The starting design is a nanobody (VHH) modelled against a bacterial protein containing a PadR transcription regulator N-terminal domain. Its CDR2 and neighbouring framework lie against the target's helices and N-terminus, while CDR3 reaches the strands. All structures and binding effects described here are computed, and none has been measured.

Target sequence: MTQSISDLEVLALAALLRLGEDAYGIAIRDDIAARTGRDVSIGSLYKALQRLEDRGLVDAWIGEPTSVRGGRAKKHFRVLPAGKEALEASLRSLQNMVDGLGLDWKAS

Starting nanobody: EVQLLESGGGEVQPGGSLRLSCAASGFTVSDYVMHWYRQAPGKQREWVSTIDTYGYTYYAESVKGRFTISRDNAKNTLYLQMSSLRAEDTAVYYCARRDKRIPNTYVWGQGTLVTVKP

Co-folded model of the target and the binder:
């Protein structure tokens, strides 16, 4: 039985899939803003990512320190197979709910 | 010491069923997201199923409707019930959990072989 994921978790998973294996919080936030116009706080995003990690939908690790002297390692994220499945299931559910309503929501 | 021990593999005809077990020691199964993976000869290890700490389950498309992941907290054991088995399900099956002390690292069992005859 698959539990639904939140709106922000859907966006985070999609951003991670687009950005690939070297995705970190600021890059994810910036992708969401560029694609949707939503300005999500970094704190809210990290809470969503933590929930996804706790559920086995993403994996997280401490990446290489930056090349800047004294730079701190960043927490990086990757979508796990269960995370991709959860995203696809969420999208299918939404598609089923809106199907047949005549909504003009697909951009071209 | 955290350990995972798979069992229940064997030889089965197409369409048959098997139940795999993963006995856990050194931790409580219900406190962790638990996974099943499999590796066919000459192929990369692939994800099969996940059960999260709330008990929700996730499946690879290739096994949906045929496999069921579950756990028995009293026995501290993870299960994979496999039915409608096909030749392409032949693989060594592993249970896994994250090593919370070392990011991006998993604890793996030694695996149990499932052979579905052609």
């Amino acid at each position: 039985m698959t539990q639904s994921i939140s709106d922000l978790e859907v966006l985070a998973l999609a951003a991670l899939l687009r950005l690939g294996e070297d995705a970190y919080g600021i890059a994810i936030r910036d992708d969401i803003a560029a694609r949707t116009g939503r300005d999500v706080s970094i704190g809210s995003l990290y809470k969503a990512l933590q929930r996804l990690e706790d559920r086995g939908l993403v994996d997280a690790w401490i990446g290489e320190p930056t090349s800047v002297r004294g730079g701190r390692a960043k927490k990086h994220f990757r979508v796990l197979p269960a995370g991709k499945e959860a995203l696809e299931a969420s999208l299918r559910s939404l598609q089923n709910m809106v199907d047949g309503l005549g909504l003009d929501w697909k951009a071209s | 010491e955290v350990q995972l021990l798979e069992s229940g593999g064997g030889e089965v005809q197409p369409g048959g069923s098997l139940r795999l077990s993963c006995a856990a020691s050194g931790f409580t199964v219900s406190d962790y997201v638990m996974h099943w993976y499999r590796q066919a000869p000459g192929k990369q290890r692939e994800w099969v199923s996940t059960i999260d700490t709330y008990g929700y389950t996730y499946y690879a498309e290739s096994v949906k409707g045929r496999f069921t992941i579950s756990r028995d907290n009293a026995k501290n054991t993870l299960y994979l019930q496999m039915s409608s088995l096909r030749a392409e399900d032949t693989a060594v099956y592993y249970c896994a959990r994250r090593d919370k002390r070392i990011p991006n690292t998993y604890v793996w069992g030694q695996g149990t072989l499932v052979t579905v005859k052609p």

Residues are numbered sequentially along each chain, not by an antibody scheme. Binder Val33, Asp52 and Tyr58 gather around target Arg55, and binder Trp47 rests on target Pro81 and Ala82. Salt bridges join binder Lys64 to target Glu85, and binder Arg98 to target Glu53 and Asp59. Binder Pro103 and Asn104 lie against target Trp61. Each mutant is made from, and compared with, the best design so far, called the template.

## Mutant 1

T57I+N104Q is predicted to be harmless but no improvement, and is not kept. Binder residue 57 trades hydrogen bonds with target Met1 for a backbone bond to Gln3. Binder Gln104 only grazes target Trp61, while Tyr58 gains contact with target Ala86, so the changes may offset one another.

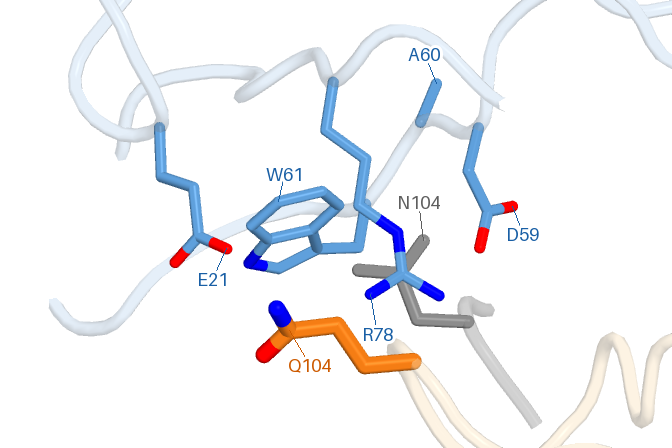
N104Q near target Asp59, Trp61 and Arg78, with the old side chain gray, the new one orange and target residues blue. Here and below, any dashes link polar atoms that lie close in one sampled model; the text counts only contacts that most of the models share.

## Mutant 2

V33K is predicted to be harmful. The valine sits against target Arg55 and Gly56, and the mutant cannot be placed reliably. A long, positive side chain probably suits a spot beside arginine poorly.

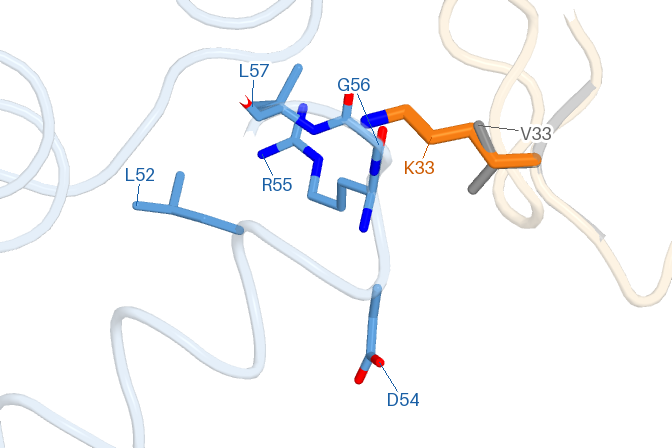
V33K overlaid on the template's pose, near target Arg55 and Gly56.

## Mutant 3

Y56R+R98H gives a predicted loss, with no dependable pose. In the template, binder Tyr56 touches target Met1 and Gln3. Histidine, short and mostly neutral, is unlikely to sustain the salt bridges of binder Arg98, though either mutation could be responsible.

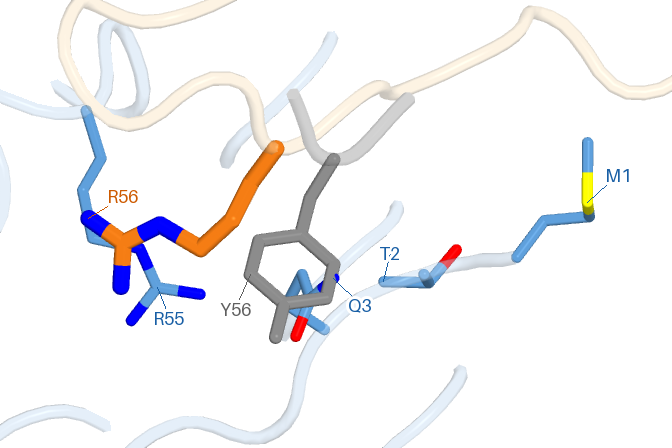
Y56R beside target Met1, Thr2, Gln3 and Arg55.

## Mutant 4

With Y54T+Y56Q+R98N, the modelled interaction gets weaker and the new contacts are uncertain. Binder Tyr54 has no consistent contact to lose, so removing the positive charge facing target Glu53 and Asp59 is a likelier cause, although it is not isolated.

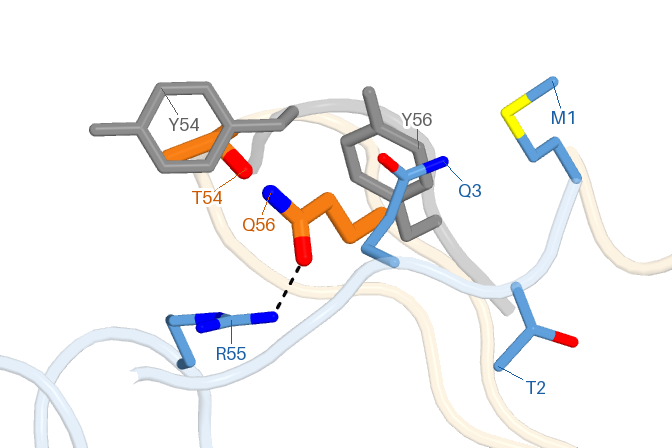
Y56Q and Y54T near target Met1, Gln3 and Arg55.

## Mutant 5

Y54G+N104Y is predicted to stabilize the complex and becomes the template. Where the asparagine met target Trp61, the tyrosine spreads across target Asp22, Asp59, Trp61 and Arg78, with a backbone hydrogen bond to Arg78. Binder residue 54 makes no lasting contact before or after. This suggests that the gain comes from a broad ring covering the strands, although the glycine could also affect loop shape.

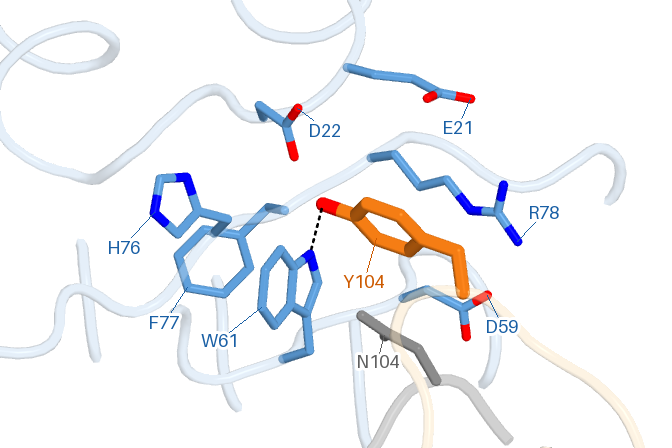
N104Y among target Asp22, Asp59, Trp61 and Arg78.

## Mutant 6

Y56H+Y59E+P103V brings a large predicted loss and leaves no trustworthy pose. The binder's new glutamate might be repelled by target Glu85, which the tyrosine brushed. Replacing the proline might also loosen CDR3 against target Trp61.

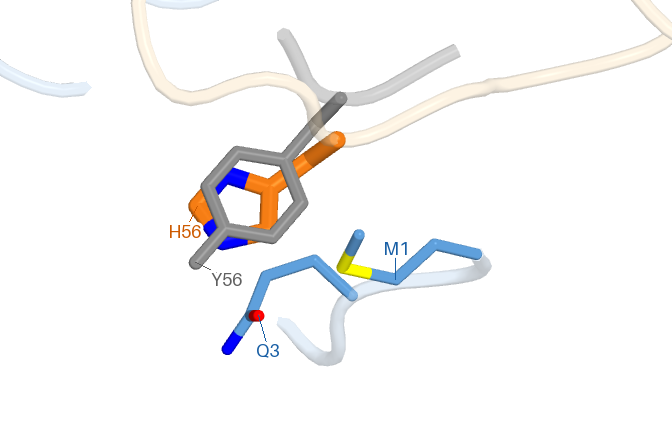
Y56H beside target Met1 and Gln3.

## Mutant 7

Y58P+P103A+Y106R is predicted to be very harmful. In the template, binder Tyr58 contacts target Thr2, Leu57 and Ala82, Pro103 meets target Trp61, and Tyr106 hydrogen-bonds to target Asp59. The mutant's placement is unresolved, plausibly because both binding loops are disturbed together.

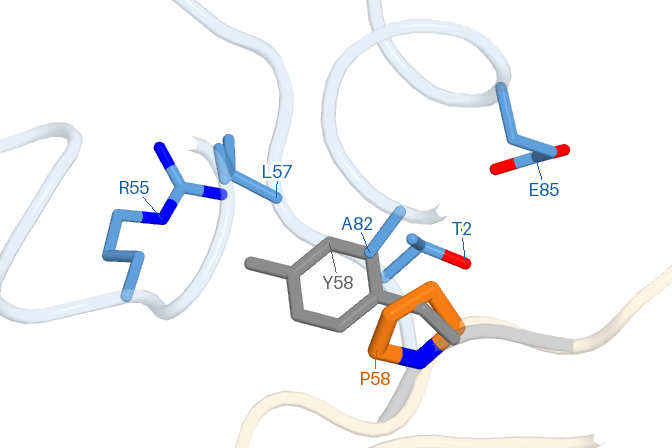
Y58P overlaid on the template's pose, near target Thr2, Leu57 and Ala82.

## Mutant 8

Y56E+Y104G is predicted to destabilize the complex. No reliable pose emerges, but glycine cannot replace the ring that binder Tyr104 lays over the target's strands. The glutamate, replacing a contact with target Gln3, may also contribute.

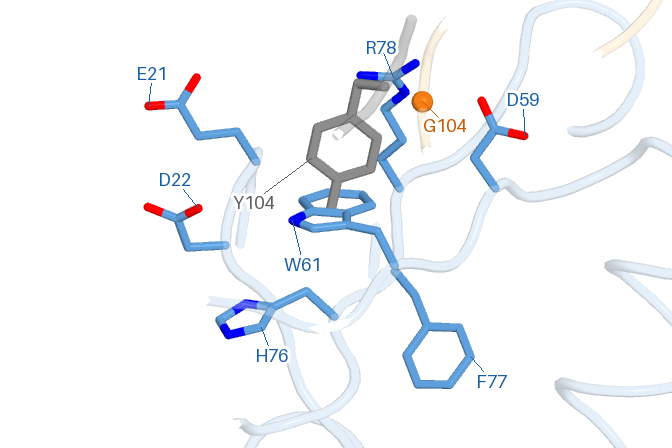
Y104G among target Asp22, Asp59, Trp61 and Arg78.

## Mutant 9

Y56G leaves the modelled interaction about the same, and the template stands. Contact with target Gln3 dwindles to a light touch, so this tyrosine appears dispensable.

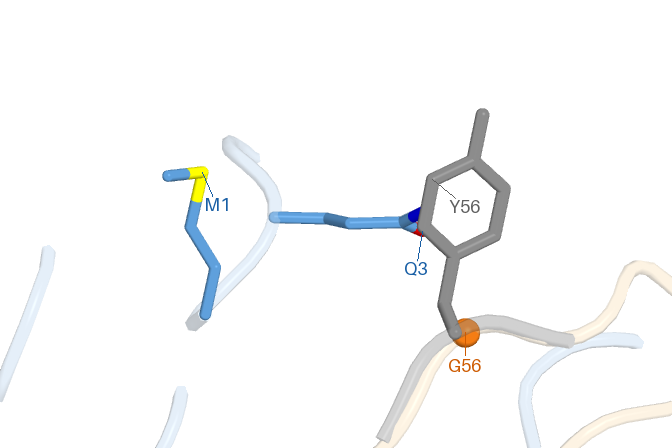
Y56G beside target Met1 and Gln3.

## Mutant 10

V33H+Y58D makes the modelled interaction much weaker, with no settled pose. Aspartate would put a charge where a ring covered nonpolar target Leu57 and Ala82, and histidine may crowd target Gly56.

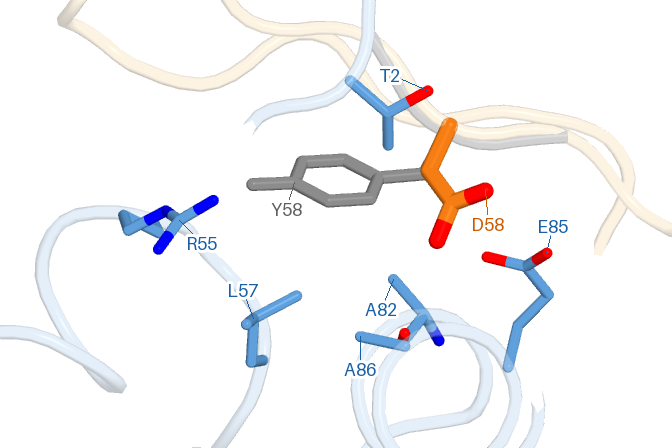
Y58D overlaid on the template's pose, near target Leu57, Ala82 and Glu85.

## Mutant 11

R98Q+Y106N produces a large predicted loss. Both original side chains engage target Asp59, and the arginine also hydrogen-bonds to the backbone of target Ala60. The new contacts cannot be assigned, but shorter, neutral amides probably fail to maintain this network.

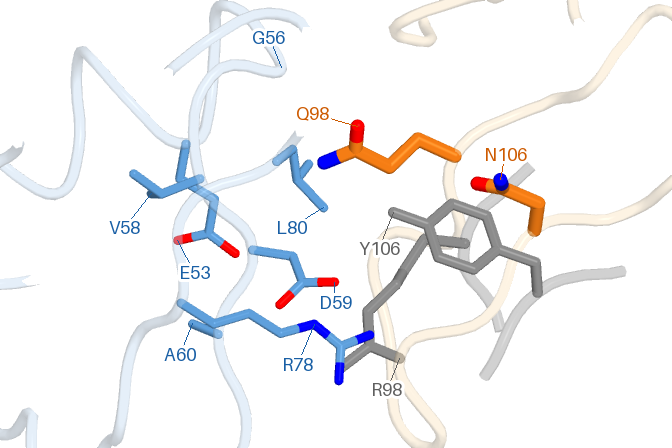
R98Q and Y106N near target Glu53, Asp59 and Ala60.

## Mutant 12

Y106W is predicted to be roughly neutral and is not adopted. The hydrogen bond to target Asp59 gives way to nonpolar contact with target Leu80, which may compensate. Elsewhere, binder Arg98 gains close contact with target Asp59 as binder Tyr104 loses it, and binder Thr57 loses a hydrogen bond to target Met1.

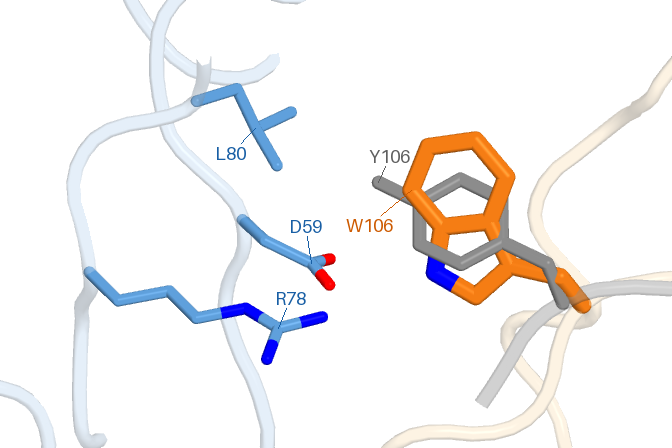
Y106W beside target Asp59, Arg78 and Leu80.

## Mutant 13

Y58W is predicted to be helpful and is carried forward. Tryptophan keeps the contacts with target Leu57 and Ala82, exchanges Thr2 for Gln3, and reaches Ala86. The larger ring probably covers this mostly nonpolar patch better, outweighing a lost hydrogen bond between binder Thr57 and target Met1.

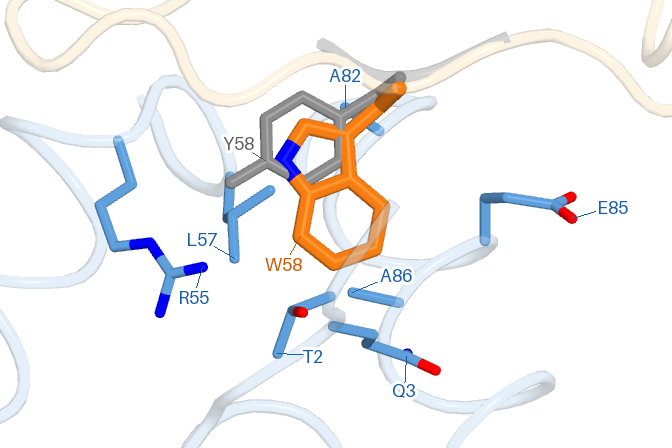
Y58W among target Gln3, Leu57, Ala82 and Ala86.

## Mutant 14

W58Y+K100I+P103F is predicted to destabilize the complex greatly, and its pose is uncertain. It undoes the preceding gain, removes a lysine that skims target Glu53 and Trp61, and replaces the proline resting on that tryptophan. The share of each mutation is unknown.

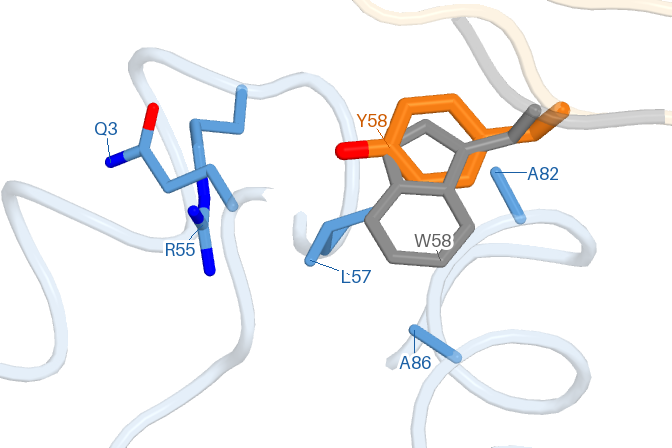
W58Y near target Gln3, Leu57, Ala82 and Ala86.

## Mutant 15

G54Y+Y56G+I102G yields a predicted gain and becomes the template. The restored binder Tyr54 now lies against target Arg55, a contact it lacked at the start. Binder residues 56 and 102 only skim the target before and after. Removing the neighbouring ring may let Tyr54 settle on the arginine, but the mutations are not separated.

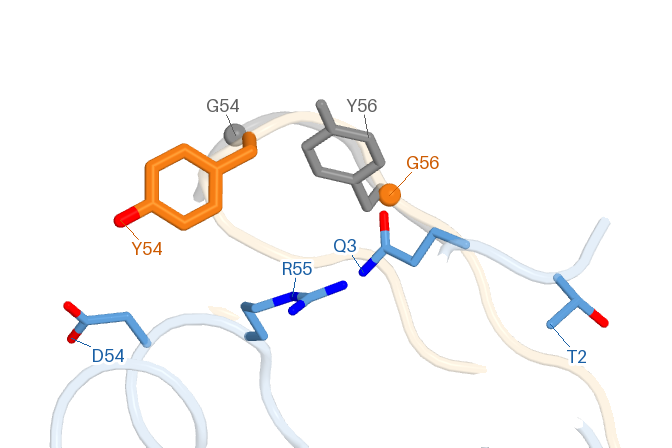
G54Y and Y56G near target Gln3, Asp54 and Arg55.

## Mutant 16

W58Y+R98K is predicted to be very harmful, although both changes are conservative. Tyrosine retains target Leu57 and Ala82 but gives up Thr2, Gln3, Glu85 and Ala86. Lysine keeps the salt bridge to target Asp59 but loses the backbone bond to Ala60. Binder Tyr104 also loses contact with target Asp59, Ala60 and Trp61, hinting that the arginine helps position CDR3.

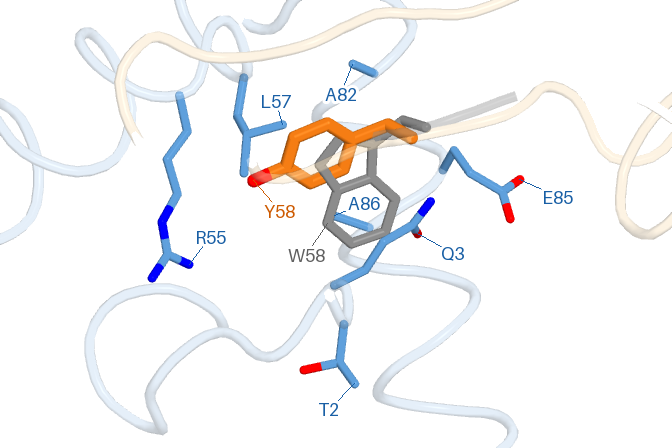
W58Y among target Thr2, Gln3, Leu57, Ala82, Glu85 and Ala86.

## Mutant 17

With T50L+D52E+W58Q, the modelled interaction gets far weaker and no pose is credible. Glutamine lacks tryptophan's broad surface, and the larger residues at binder positions 50 and 52 may crowd target Ala82 and Arg55, respectively.

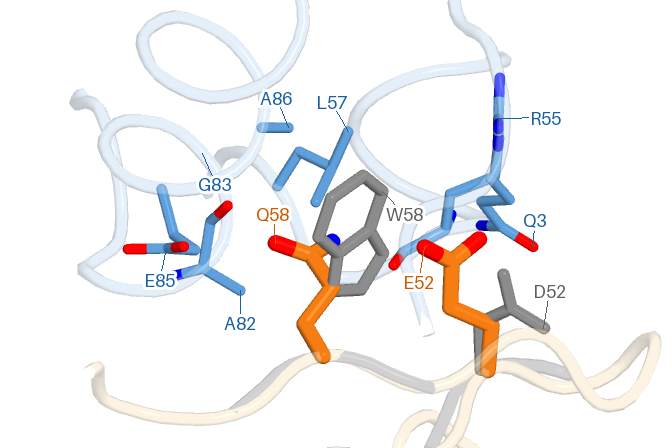
W58Q and D52E overlaid on the template's pose, near target Arg55, Leu57 and Ala82.

## The resulting design

The best design is mutant 15, which differs from the start by Y56G+Y58W+I102G+N104Y. Its predicted gain over the start is large, although the interface is modelled with only moderate confidence.

Final nanobody: EVQLLESGGGEVQPGGSLRLSCAASGFTVSDYVMHWYRQAPGKQREWVSTIDTYGGTWYAESVKGRFTISRDNAKNTLYLQMSSLRAEDTAVYYCARRDKRGPYTYVWGQGTLVTVKP

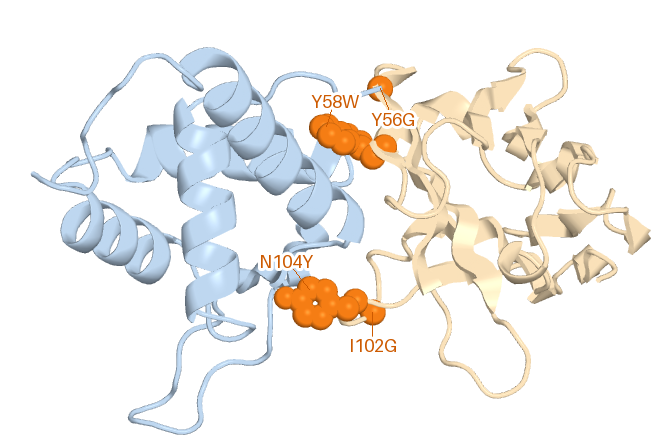
The whole final complex, with the target pale blue, the binder pale orange and side chains that differ from the start as orange spheres.

The predictions favor large aromatic residues on two target surfaces: binder Trp58 over target Leu57, Ala82 and Ala86, and binder Tyr104 across the strands at target Asp59, Trp61 and Arg78. Only the tryptophan's benefit is isolated by a single mutation. They also favor keeping binder Arg98, which both pairs with target Asp59 and hydrogen-bonds to the adjacent backbone.

Around this core, binder Tyr54 meets target Arg55, binder Pro103 rests on target Trp61, and framework Trp47 and Lys64 engage the helix bearing target Glu85. Binder position 106 accepts tyrosine or tryptophan, and position 56 needs no side chain. The predictions disfavor lysine at binder position 33 and, judging from combined mutations, non-aromatic residues at 58, glycine at 104, and replacement of Arg98 or Pro103.